How does a small protein grip a helical surface where oily aromatic rings lie among acidic and basic side chains? It must cover the rings without stranding the charges. That is the problem posed by this site on a DUF1987 domain-containing protein from Bacteroidota. All structures and binding verdicts here are computed, not measured.

Target: MDNLIISGSNQTPTIKLQRGLIEISGRSIPEDPVAFYRPVMEWLNTYVENLPEFTQINLQFEYINTSSSKALHNILKTLNDKCDESHKMEINWFYEEGDDDMFELGQFFEPYLRIPMKYIQTAE

Starting minibinder, 76 residues: MSRAERRIERMIREIADLADRGELTMEAAYEILFKSIDEDDDDDDFDNDDDAVEIFSVSFSLFRLVRRLLRRRRRQ

The binder presents helices 2 and 3 to the target. Each variant is compared with the incumbent, the best design so far, which stays unless displaced. Swapped residues always belong to the binder, and the partners they touch belong to the target.

## Variant 1

Problem: Ile37 in helix 2 contacts His73 and Phe108. In helix 3, Ala52 grazes Lys70, and Phe63 meets Gln107 and Phe108. What does Ile37→Asn/Ala52→Leu/Phe63→Gly do?

Solution: It is predicted to be strongly deleterious, and no reliable complex emerges. Stripping nonpolar cover from target Phe108 is a plausible cause, though no swap is tested alone.

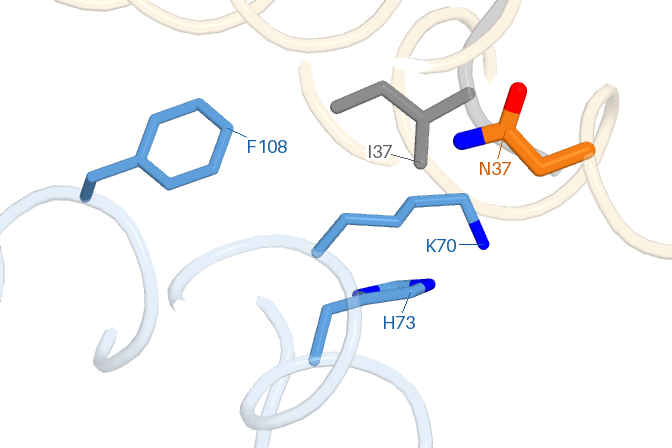
Ile37→Asn near target Lys70, His73 and Phe108, with the old side chain gray, the new orange and the target blue. These views use one predicted model apiece and draw its polar contacts as dashes; the text counts only contacts that most of the models share.

## Variant 2

Problem: Arg64 in helix 3 forms a salt bridge with Asp101. How does Arg64→Tyr fare?

Solution: The swap is predicted to be strongly deleterious. Tyrosine rests against Glu104, and binder Arg67 loses its bridge to that residue. The bulky ring may disrupt neighboring charge pairing while removing its own.

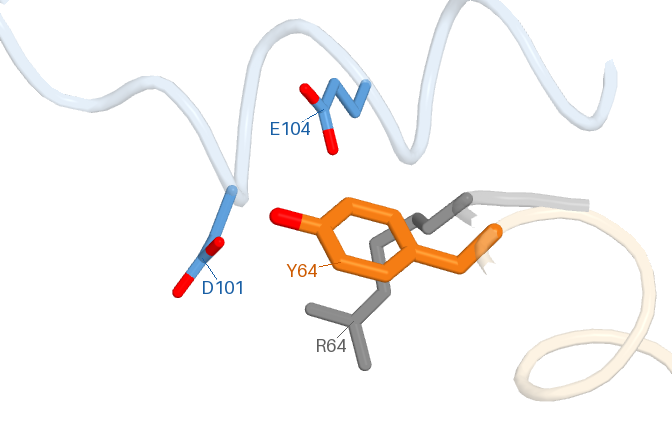
Arg64→Tyr beside target Asp101 and Glu104.

## Variant 3

Problem: Phe46, in a loop, has no lasting partner. Does Phe46→Ile matter?

Solution: It is predicted to be neutral, probably because isoleucine also stays clear of the target.

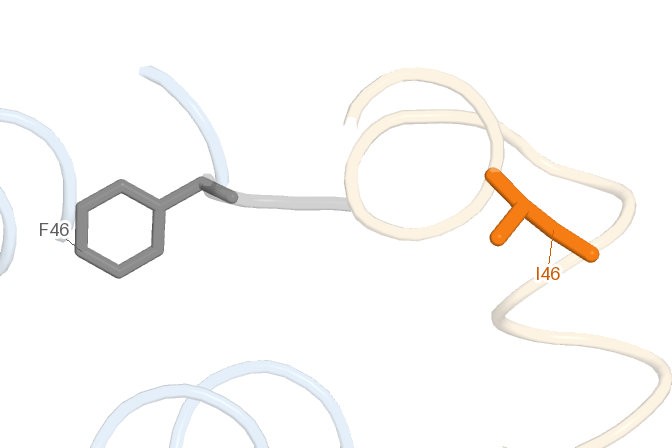
Phe46→Ile, with the old binder overlaid on the new pose.

## Variant 4

Problem: In helix 2, Phe34 touches His73, Phe108 and Tyr112, Ile37 shares the first two, and Asp41 has no regular partner. What about Phe34→Leu/Ile37→Phe/Asp41→Ser?

Solution: The combination is predicted to be deleterious. Phe37 keeps isoleucine's partners and Ser41 stays free, but Leu34 reaches only Tyr112. That shrunken footprint may contribute.

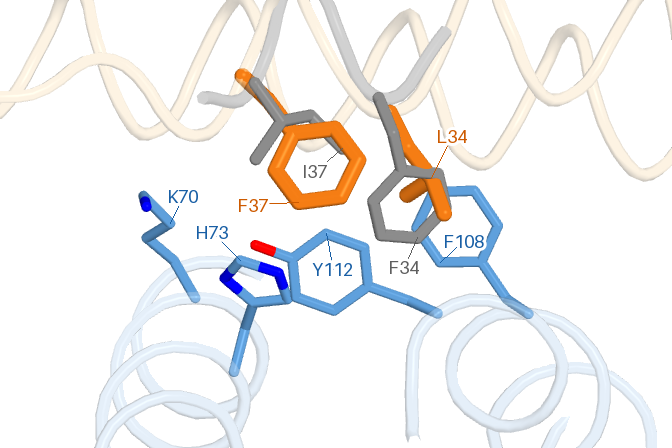
Ile37→Phe and Phe34→Leu by target His73, Phe108 and Tyr112.

## Variant 5

Problem: Phe56 in helix 3 nestles among Ser69, Lys70, His73, Phe108 and Phe109. Can Phe56→Ile fill that space?

Solution: This swap is predicted to be strongly deleterious. Isoleucine loses only Ser69, while binder Ala52 and Ser59 settle against Lys70 and Phe108 respectively. A branched chain presumably fits less well than a flat ring.

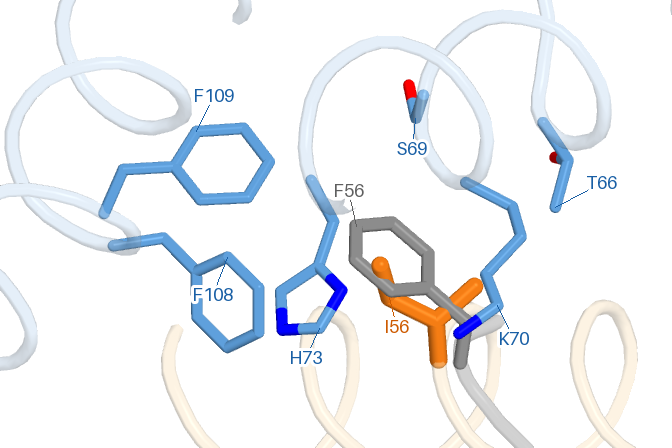
Phe56→Ile among target Ser69, Lys70, His73, Phe108 and Phe109.

## Variant 6

Problem: Loop residue Asn48 lacks a partner, Val53 in helix 3 touches Thr66 and Ser67, and Arg64 pairs with Asp101. What follows from Asn48→Asp/Val53→Leu/Arg64→Asp?

Solution: Together they are predicted to be strongly deleterious. Leu53 keeps valine's partners, but Asp64 lies near the like-charged Glu104, and binder Ile37 leaves Phe108. Repulsion is a likely contributor.

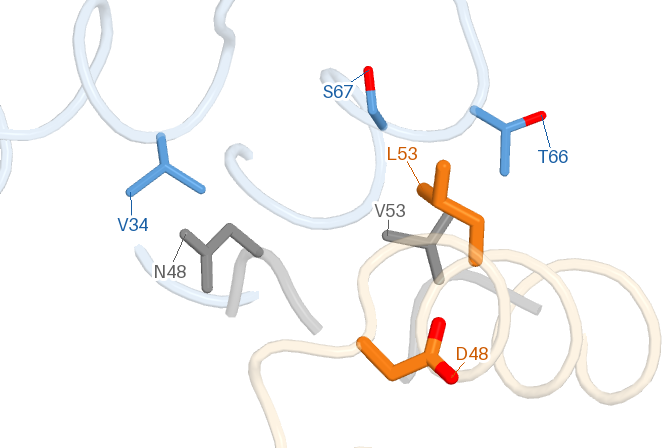
Val53→Leu and Asn48→Asp near target Val34, Thr66 and Ser67.

## Variant 7

Problem: Phe56 and Phe63 both touch Phe108, while Arg67 in helix 3 bridges to Glu104. How does Phe56→Asp/Phe63→Lys/Arg67→Tyr compare?

Solution: It is predicted to be strongly deleterious, leaving the binder's placement uncertain. Charges probably suit the aromatic patch poorly, and tyrosine cannot form a salt bridge.

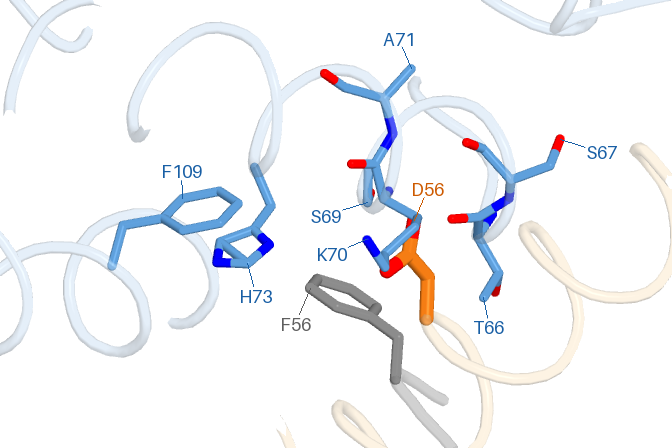
Phe56→Asp, overlaid on the earlier pose, near target Ser69, Lys70, His73 and Phe109.

## Variant 8

Problem: Asn48 is free, Ser57 in helix 3 brushes Thr66, and Arg64 pairs with Asp101. What comes of Asn48→Gly/Ser57→Lys/Arg64→His?

Solution: The set is predicted to be deleterious. Lys57 leans on Thr66, His64 touches Glu104 without a bridge, and binder Phe60 loses Glu104. A ring at 64 may again unsettle its neighbors.

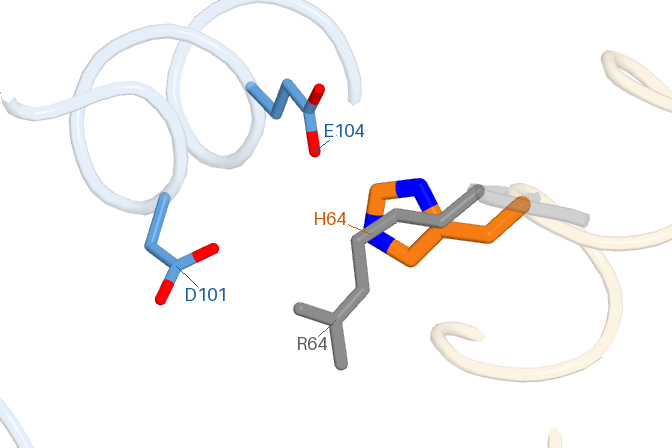
Arg64→His beside target Asp101 and Glu104.

## Variant 9

Problem: Tyr30 in helix 2 touches Phe108 and Pro111 and hydrogen-bonds to the backbone of Gln107 and Phe108. What does Tyr30→Ser do?

Solution: It is predicted to be beneficial, and becomes the incumbent. Serine keeps only Pro111, but binder Phe34 now reaches Phe109. Removing bulk may let helix 2 seat better.

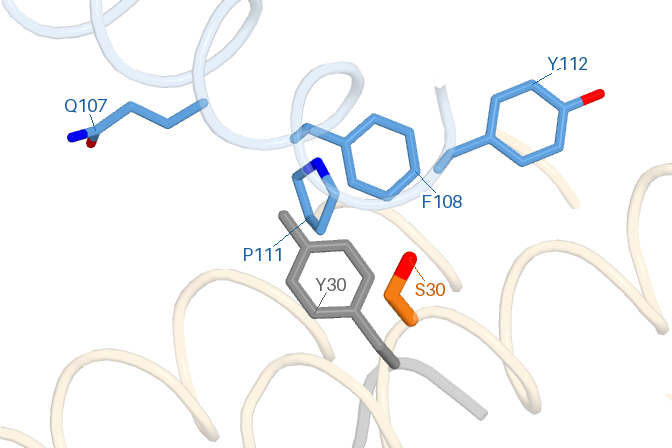
Tyr30→Ser near target Gln107, Phe108 and Pro111.

## Variant 10

Problem: Asp40 in helix 2 lacks a partner, Ser59 in helix 3 skims Phe108, and Arg67 bridges to Glu104 and hydrogen-bonds to Gln107. What about Asp40→Ala/Ser59→Ala/Arg67→Lys?

Solution: The trio is predicted to be beneficial, and joins Ser30 in the incumbent. These positions keep the same contacts, leaving the gain unexplained. Alanine's preference for helices might help.

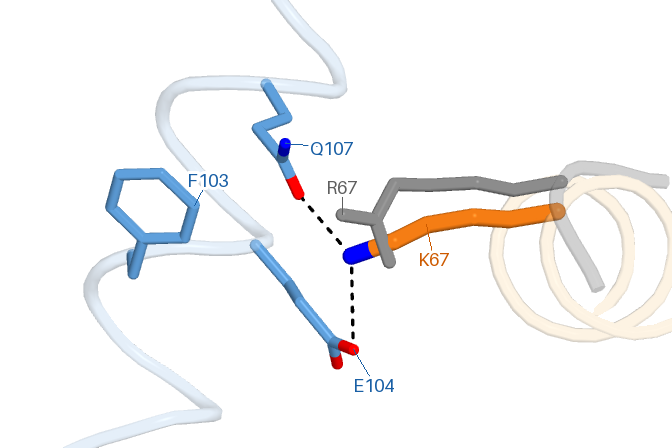
Arg67→Lys beside target Glu104 and Gln107.

## Variant 11

Problem: Ala19 in helix 1 has no partner, Ala52 grazes Lys70, and Arg64 now bridges to both Asp101 and Glu104. How does Ala19→Val/Ala52→Lys/Arg64→Leu fare?

Solution: It is predicted to be neutral, so the incumbent stays. Lys52 still only grazes Lys70, Leu64 rests against Glu104, and binder Ile37 loses Phe108. The Arg64 bridges seem dispensable here, unless the other swaps compensate.

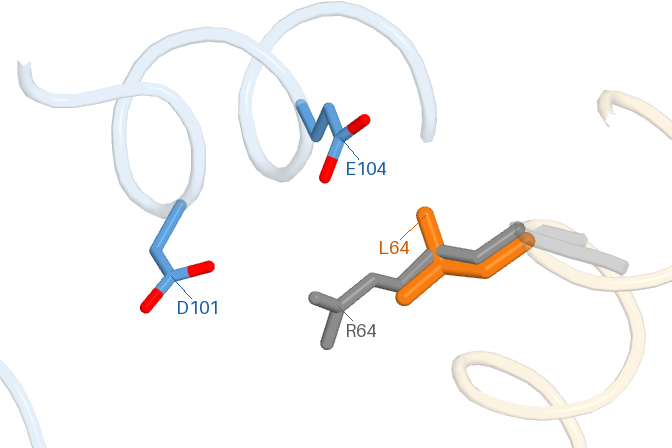
Arg64→Leu beside target Asp101 and Glu104.

## Variant 12

Problem: Ile37 lies against His73 and Phe108. What happens with Ile37→Arg?

Solution: The change is predicted to be strongly deleterious. Arginine merely brushes Tyr112, and binder Asp38 loses His73 and Lys77, although Asn48 gains target Val34 and Ala59 closes on Phe108. A long, charged chain probably cannot occupy isoleucine's nonpolar seat.

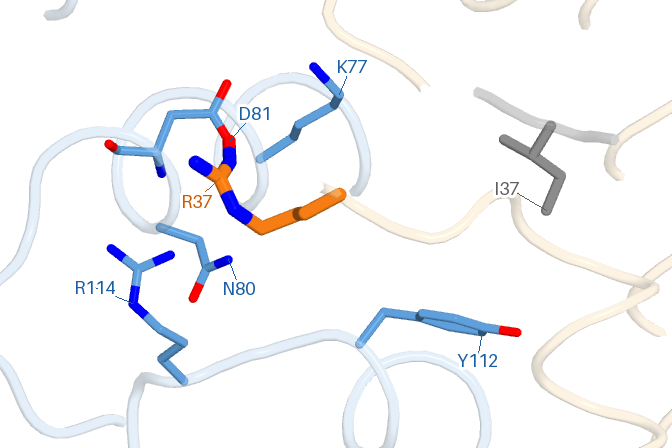
Ile37→Arg near target Lys77 and Tyr112, with the old binder overlaid on the new pose.

## Variant 13

Problem: Phe34 and Phe56 share His73, Phe108 and Phe109. Asp38 in helix 2 hydrogen-bonds to His73 and Tyr112 and touches Lys77. What does Phe34→Met/Asp38→Lys/Phe56→Tyr bring?

Solution: These swaps are predicted to be strongly deleterious. Met34 keeps only Phe108 and Tyr112, Lys38 disengages, and Tyr56 hydrogen-bonds to Ser69 but loses Phe109. Binder Val53 also leaves Thr66 and Lys70. The new polar bonding apparently cannot repay these losses.

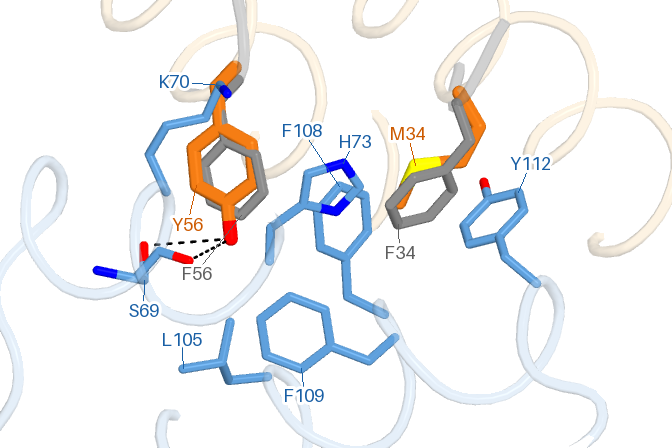
Phe56→Tyr and Phe34→Met around target Ser69, His73, Phe108 and Tyr112.

## Variant 14

Problem: Phe34, Phe56 and Phe63 all contact Phe108. How does Phe34→His/Phe56→Asn/Phe63→Leu compare?

Solution: It is predicted to be strongly deleterious. His34 keeps its partners and adds hydrogen bonds to His73 and the Phe108 backbone, but Asn56 retains only Lys70, and Leu63 only Phe108. Binder Ile37 shifts from Phe108 to Lys70. Vacating Phe56's pocket may be the main cost.

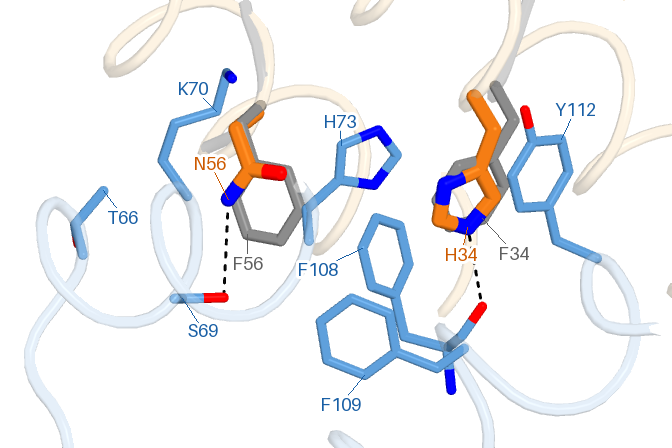
Phe34→His and Phe56→Asn around target Lys70, His73, Phe108 and Phe109.

## Variant 15

Problem: Ile15 in helix 1 lies away from the target. What does Ile15→Val change?

Solution: Trimming it is predicted to be neutral. Valine also has no partner, and the helix apparently tolerates it.

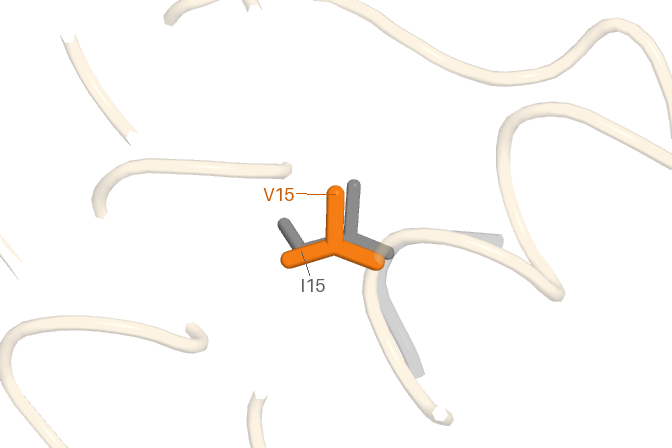
Ile15→Val, with no target residue nearby.

## Variant 16

Problem: Ile37 and Phe56 meet His73 and Phe108, while Val53 touches Thr66, Ser67 and Lys70. What about Ile37→Phe/Val53→Ser/Phe56→Asp?

Solution: The variant is predicted to be strongly deleterious, with no dependable docking. Burying aspartate at 56 is probably costly, though the swaps cannot be separated.

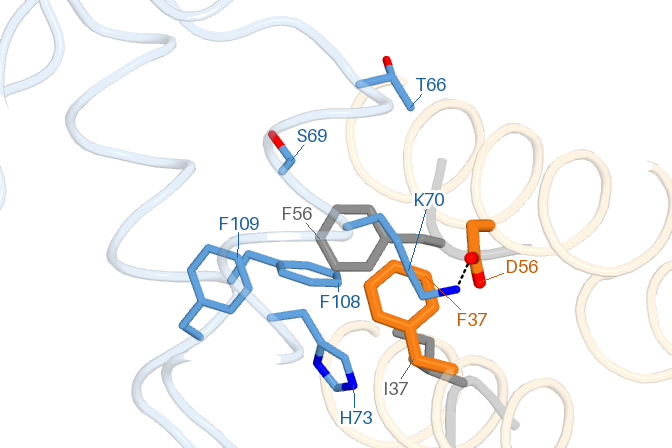
Phe56→Asp and Ile37→Phe near target Lys70, His73, Phe108 and Phe109.

## Variant 17

Problem: Arg21 in helix 1 has no partner. Does Arg21→Ser matter?

Solution: Removing this charge is predicted to be neutral, presumably because neither side chain reaches the interface.

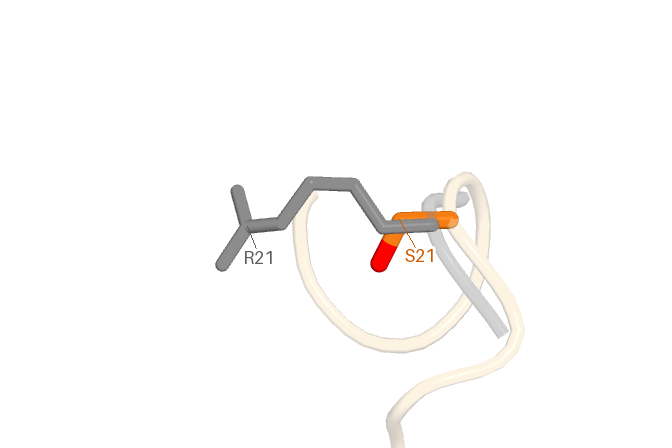
Arg21→Ser, with no target residue nearby.

## Variant 18

Problem: Glu23 sits in a loop, off the interface. How does Glu23→Arg fare?

Solution: The charge reversal is predicted to be neutral, probably because arginine remains just as uninvolved.

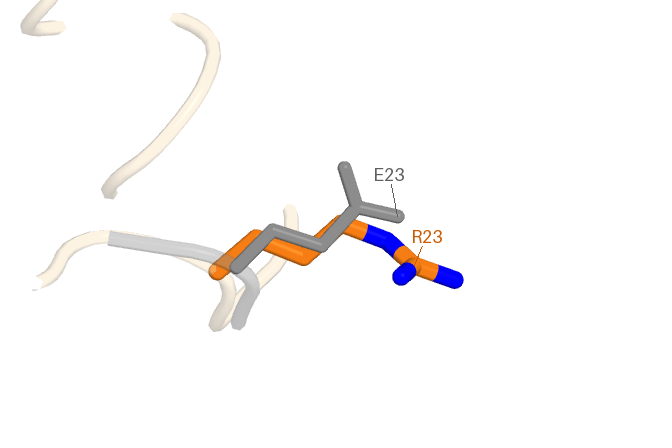
Glu23→Arg, with no target residue nearby.

## What the target wants

The best design carries Tyr30→Ser/Asp40→Ala/Ser59→Ala/Arg67→Lys. It is predicted to improve on the start, with a confidently modelled interface.

Final sequence: MSRAERRIERMIREIADLADRGELTMEAASEILFKSIDEADDDDDFDNDDDAVEIFSVAFSLFRLVKRLLRRRRRQ

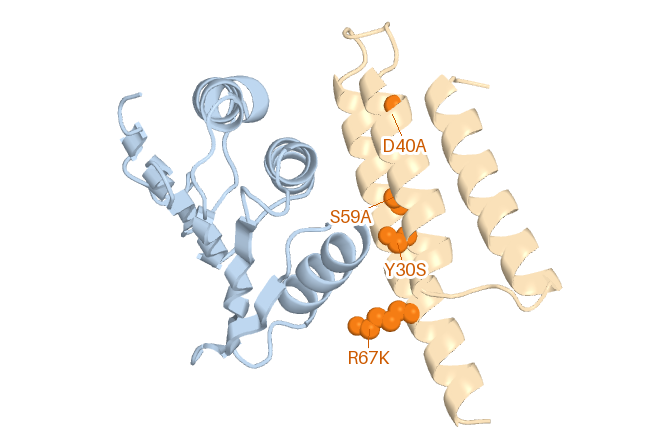
The final complex, target pale blue and binder pale orange, with changed side chains as orange spheres.

The predictions favor a nonpolar core around target His73, Phe108 and Phe109, built from binder Phe34, Ile37, Phe56, Phe60 and Phe63, with Val53 alongside. Single swaps support phenylalanine at 56 and isoleucine at 37. The evidence for 34, 53 and 63 comes from combinations, and 60 is untested.

At the rim, they favor small serine over tyrosine at binder position 30. Complementary polar groups complete the modelled interface: binder Asp38 meets His73 and Tyr112, Asp41 pairs with Lys70, and Lys67 and Arg64 face the acidic patch of Glu104 and Asp101, though Arg64 may be replaceable.

The predictions disfavor charged or small polar residues in the core, and rings or acids at 64. The swaps tried alone in helix 1 and the loops make little computed difference.